# Recognition of a Helicobacter formyltransferase by a minibinder

The target was phosphoribosylglycinamide formyltransferase from an unclassified Helicobacter.

Target sequence: MKIINLAILFSGNGGNLENIYKKLNSKEFGDIKINFPIAISSKYGAFGITRCSNIGLNCKILDYKENKINYDEKLINILKSYNIDLVILAGFMRILGDSFCSRFKALNIHPSILPLFKGANAIKESYESYMKIAGVSVHYVSNELDSGELIMQDIIYKIDGESLESFEDRIHALEYEIYPKAILKALNCKI

Starting minibinder: MSEEETLEHAERTFKAQKEALATGADAEEIKEIFADNDVDFDEYMDEDDAEQYTPEQFVENEYYS

Backbone model:
């Protein structure tokens, strides 16, 4: 039995964080067991901190505003102490530089069908486009925004007259289904 | 801040985000909503964030993160 240690990095409300933890933590997949020794928030006010407390996930805060100087180095030092095998970005809103990316393999989820609609406005751009489908992409983090190797993608069909709020909810529901599966795929787990 | 104060701050921030999204608040209205919930908007969204996001985008991205 091999223990695989995952860390979750987040900046916000932690919807994907909670979903991933509940579905994967302390579970066995073939001959591996997945543990989450740590989650790290880049912001004091992130509701994901409250989620961590509620679900029993160890959470540290490395606030970006207070730690701008050498932020990546401080983050690396924390993660090294937990023997992290893979880093999961779950709404992490800070850009990680080359030193982090050379030390850790990391996954990210983006709420579009990459390479379409890269950047911060992907859900709204997908919604307002004339395309008939939208979706989500899980990829390895690279030194370029939303450009790493794709692991998994999935789609929804757009609904005529649907509100933006309803569309966003369906995109996030799809994220909740795909992200745990993509993590397992990245770990070469058979489900 | 103590653990309790950190959690209380996160709760107030979450309430402000929900209210802002539910009302379709613009940048000025967002600041008022955050102040009404005892959350300092400039601590929530700093100058580095403002280089990448509008207040409306930032609240939305944080809420759904």

All structures and binding outcomes described here were computational predictions rather than measurements.

## The first helix and the central loops

Round 1 introduced F14Q in the binder's first helix, and the variant outperformed the starting design in silico. Phenylalanine had rested against target N13 and F47, whereas glutamine touched only F47. Elsewhere, binder A10 reached target G45, and binder S65 formed hydrogen bonds to the backbone of target N13 and G15. A slimmer, polar side chain may have let the binder settle more closely there. This design became the reference, the running best on which subsequent changes were made.

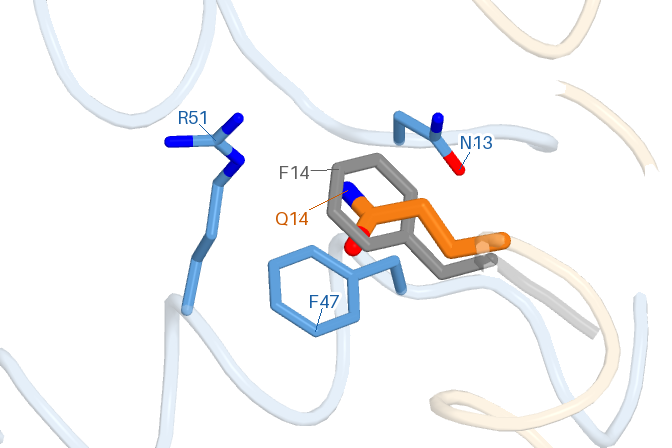
F14Q beside target N13, F47 and R51, with the old side chain in gray, the new one in orange and target residues in blue. In every panel, a dashed line is a polar contact in that particular model; some don't hold up in repeat predictions, and the text doesn't count them.

Y53I, a loop change in round 2, was expected to reduce affinity. Tyrosine had spanned target M93 and A120, but isoleucine reached only A120. Binder F58 and N61 also lost touch with M93, suggesting that the ring supported a cluster of contacts around the methionine. The tyrosine was retained.

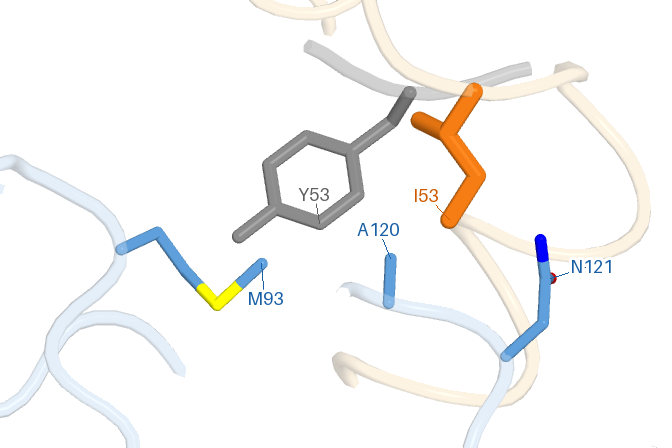
Y53I near target M93, A120 and N121.

In round 3, the loop change D46L performed on a par with the reference in silico. Leucine kept the aspartate's contact with target K65 and added target Y64. Meanwhile, target K43 exchanged its salt bridge with binder D49 for one with E62 and lost contact with binder F58. Gains and losses may have cancelled, and the change was not kept.

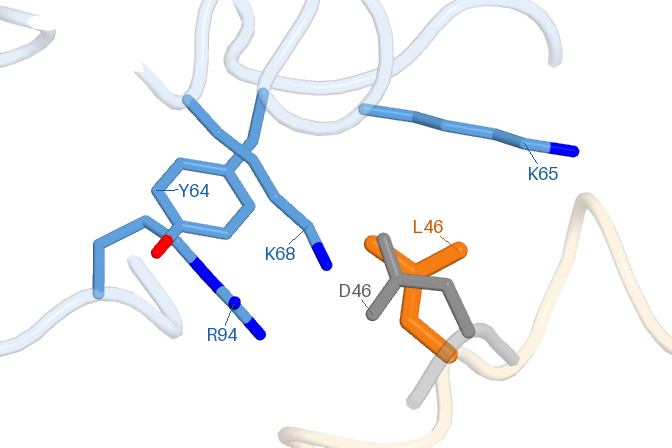
D46L among target Y64, K65, K68 and R94.

## The fourth helix and the target's M93 and A120 loops

With E62A in the binder's fourth helix, round 4 was expected to enhance affinity greatly. Alanine gave up the glutamate's contact with target M93 but preserved the backbone hydrogen bond to target N13. Binder Q14 gained a hydrogen bond to N13 and T13 met target G45, although S65 lost its bond to N13. Burying a carboxylate beside a methionine is costly, and removing that burden could explain the gain. This became the new reference.

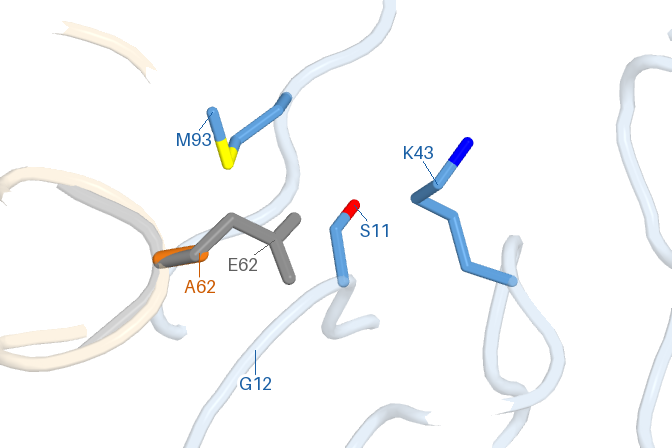
E62A with target S11, G12, K43 and M93.

Round 5 tested Q57E in the same helix and left predicted affinity essentially unchanged. Glutamine had only grazed target A120 and N121, while glutamate sat more firmly against A120. The added charge found no salt-bridge partner, and the reference stood.

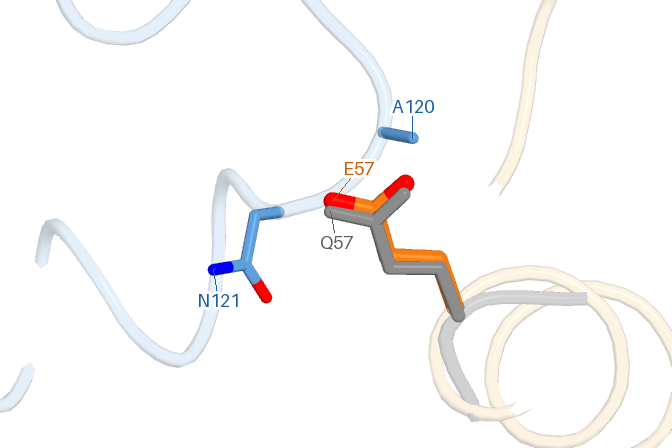
Q57E next to target A120 and N121.

## The first helix along target residues 44 to 53

H9W, in round 6, matched the reference in silico. Histidine had touched target Y44 and G45; tryptophan touched only Y44, while binder Q52 picked up target I95. The larger ring offered no evident advantage and was not carried forward.

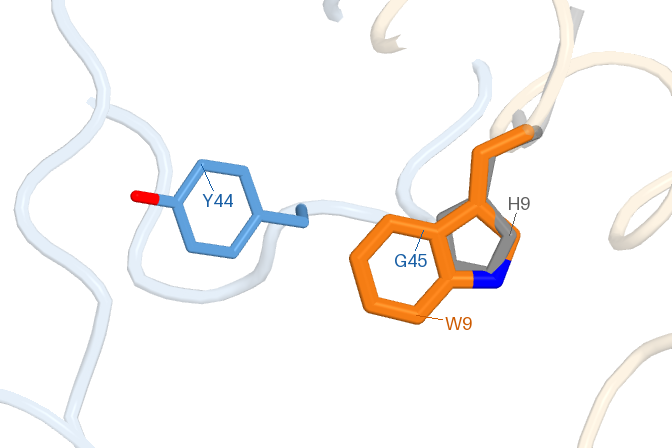
H9W beside target Y44 and G45.

The L7E variant of round 7 underperformed in silico. Leucine had lain across I49, T50 and S53 of a target helix, whereas glutamate made only a hydrogen bond to S53. Binder T13 lost target G45, and Q17 replaced Q14 in bonding to target N13. The polar contact was probably a poor exchange for nonpolar packing, and leucine stayed.

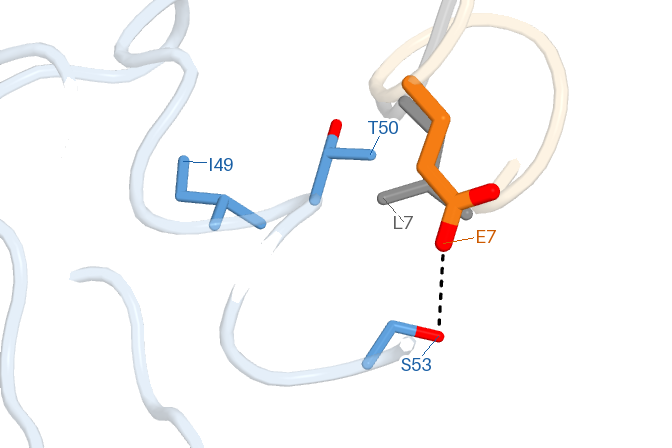
L7E facing target I49, T50 and S53.

## The fourth helix and the surrounding rim

Round 8 brought F58Y, with no appreciable shift in expected affinity. Phenylalanine had contacted target K43 and M93, and tyrosine held on to M93 alone. Binder Y44 also stopped leaning on K43, and Q14 lost its hydrogen bond to target N13. These losses appeared tolerable, but the hydroxyl brought no benefit and was dropped.

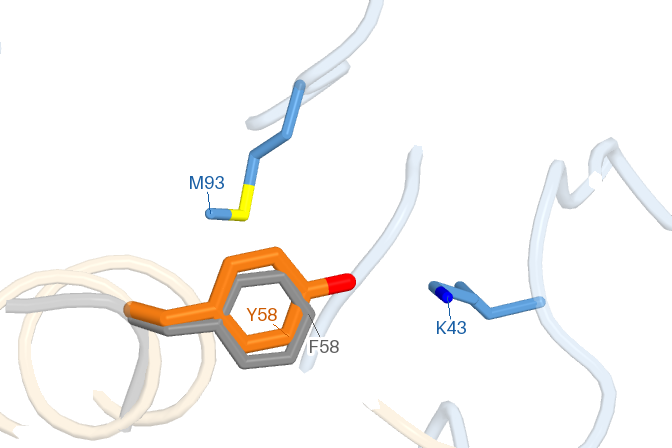
F58Y with target K43 and M93.

Round 9 combined M45F/E60Y, and the pair outperformed the reference in silico. Binder loop position 45 made no persistent target contact with either residue. In the fourth helix, E60 had placed its negative charge near that of target E168, whereas tyrosine lay against E168 and hydrogen-bonded to it. Replacing repulsion with attraction was a plausible explanation, although neither change was tested alone. Both entered the reference.

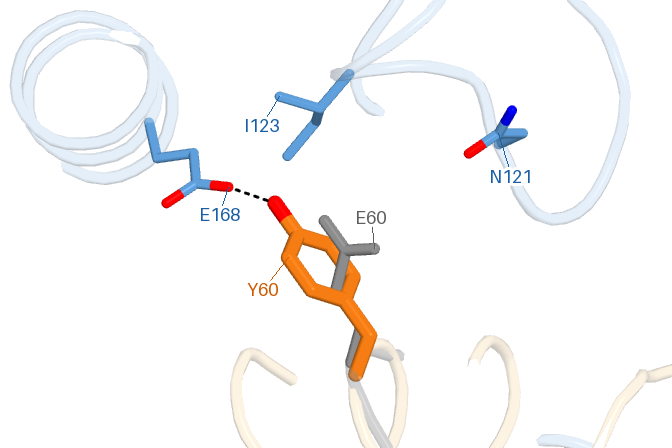
E60Y near target N121, I123 and E168.

In round 10, H9R ran level with the reference in silico. Like tryptophan before it, arginine kept target Y44 and lost G45. This first-helix position seemed to accept quite different side chains, and histidine remained.

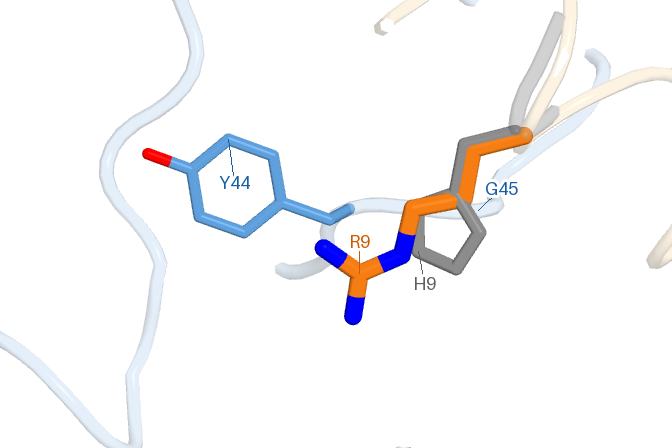
H9R beside target Y44 and G45.

Y53I returned in round 11, on the updated reference, and was expected to reduce affinity sharply. Again isoleucine touched target A120 without reaching M93, and binder N61 lost M93 as well. The repeat strengthened the inference that a short, branched side chain could not replace the ring, though the contacts did not explain the larger penalty. Tyrosine was kept.

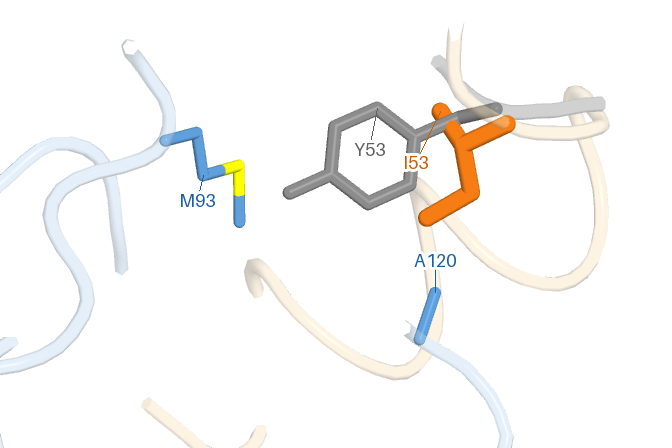
Y53I with target M93 and A120.

D42Y underperformed in silico in round 12 and was discarded. Both aspartate and tyrosine merely brushed target K65 from this binder loop, so the contacts did not account for the decline. A weaker long-range attraction to the lysine, or an altered loop shape, might have contributed.

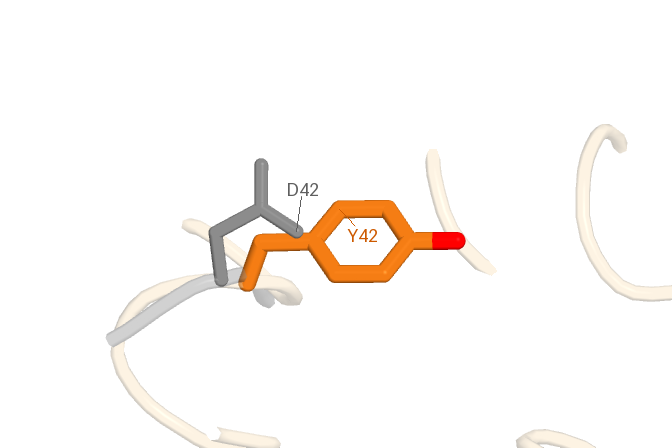
D42Y, with no target residue close enough to be drawn.

## Contacts with the target's N13 and K43 loops

Round 13 paired Q14M/Y44G, which together were expected to reduce affinity. Methionine preserved the contact with target F47 but could not reproduce glutamine's hydrogen bond to target N13. Glycine at binder position 44 kept the backbone hydrogen bond to target K43 but lost the ring's packing against it, and binder M1 parted from target Y44. Either change could have been responsible, and neither was adopted.

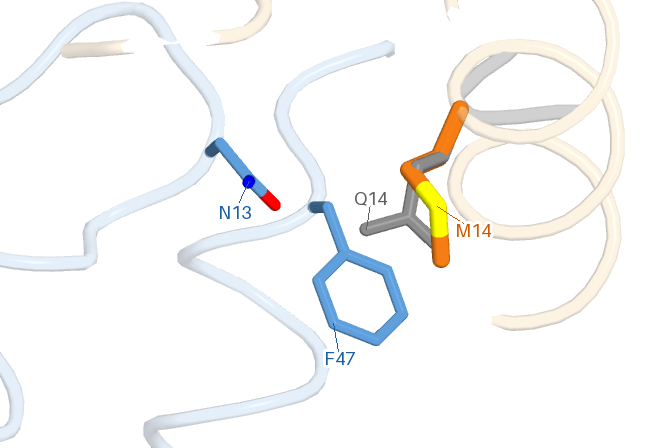
Q14M beside target N13 and F47.

In round 14, L7Y/F58W underperformed the reference by a wide margin in silico. Binder Y7 still covered target I49, T50 and S53 and added a hydrogen bond to S53. Binder W58 retained target K43 and M93, and Q14 gained packing against target N13. Lost contacts thus offered no explanation; the larger rings may have fitted with strain, but their effects could not be separated. The reference was unchanged.

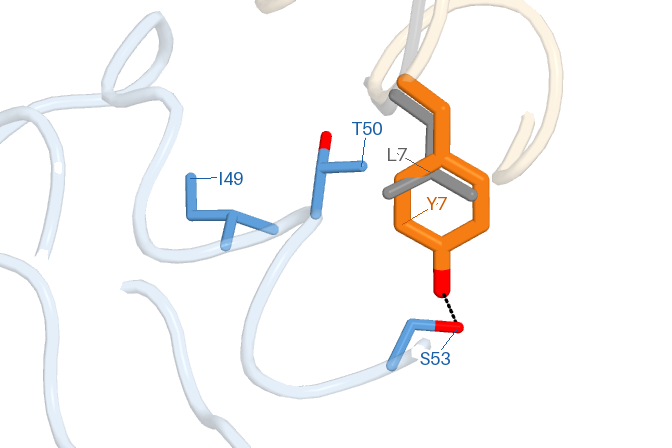
L7Y facing target I49, T50 and S53.

## The target helix bearing E168 and H172

L21K, made in the binder's first helix in round 15, was expected to enhance affinity. Leucine had made no lasting contact with the target, whereas lysine formed a salt bridge with target E168. Binder Y60 and Y64 also came to rest against target I123, and Y64 against P111. The long, positive side chain probably complemented the acidic site and helped seat the nearby tyrosines. The variant became the reference.

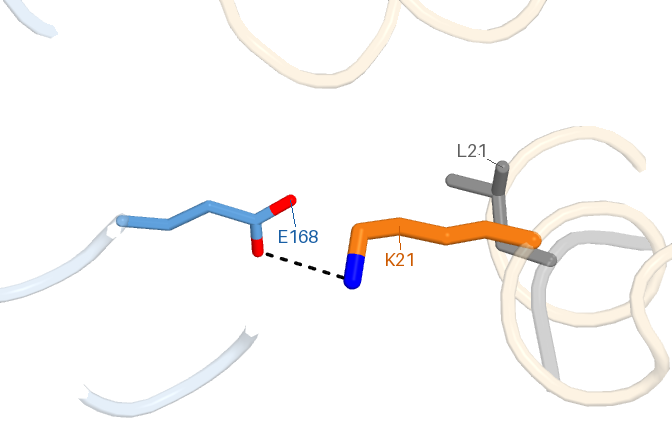
L21K with target E168.

Round 16 applied Y63H/Y64W to the binder's fourth helix, and the variant heavily underperformed in silico. Histidine kept the backbone hydrogen bond from position 63 to target N13. Binder Y64 had nestled among target P111, I123, E168, H172 and E175, hydrogen-bonding to E175 and, through its backbone, to H172. Tryptophan retained only packing against H172. New contacts from binder T6 to target I49 and S65 to target G91 evidently did not compensate. A poor fit at position 64 seemed the likelier cause, although the changes were not separated. Both were rejected.

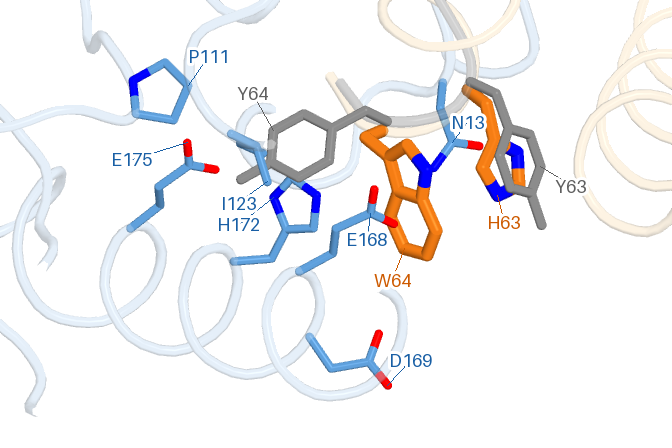
Y63H/Y64W among target N13, P111, I123, E168, H172 and E175.

## The interface as a whole

The best design was that of round 15, carrying F14Q/L21K/M45F/E60Y/E62A. It far outperformed the starting design in silico, and its interface was predicted with confidence.

Best design: MSEEETLEHAERTQKAQKEAKATGADAEEIKEIFADNDVDFDEYFDEDDAEQYTPEQFVYNAYYS

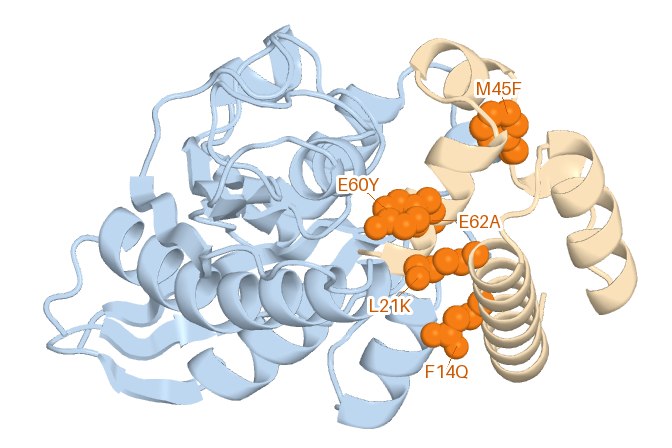
The whole complex, with the target in pale blue, the binder in pale orange and side chains that differ from the start as orange spheres.

The predictions favored a binder that covered the target's nonpolar patches with well-sized side chains: leucine at position 7 against target I49, T50 and S53, and tyrosine at 53 across target M93 and A120, joined at M93 by phenylalanine or tyrosine at 58. Near target N13, they favored a polar glutamine at binder position 14 and a small alanine at 62, with backbone hydrogen bonds from positions 62, 63 and 65.

Charges were best matched locally. Target E168 was served by lysine at binder position 21 and, on less direct evidence, by tyrosines at 60 and 64, the latter also reaching target H172 and E175. Acidic binder residues at 43 and 46 to 49 paired with target K43, K65, K68 and R94, although position 46 tolerated leucine. Binder positions 9 and 57 accepted the alternatives tried.

The predictions argued against glutamate at binder positions 7 and 62, and probably at 60, as well as isoleucine at 53 and tyrosine at 42. Larger rings at 7, 58 and 64 also warranted caution, though L7Y, F58W and Y64W were each tested only as part of a pair.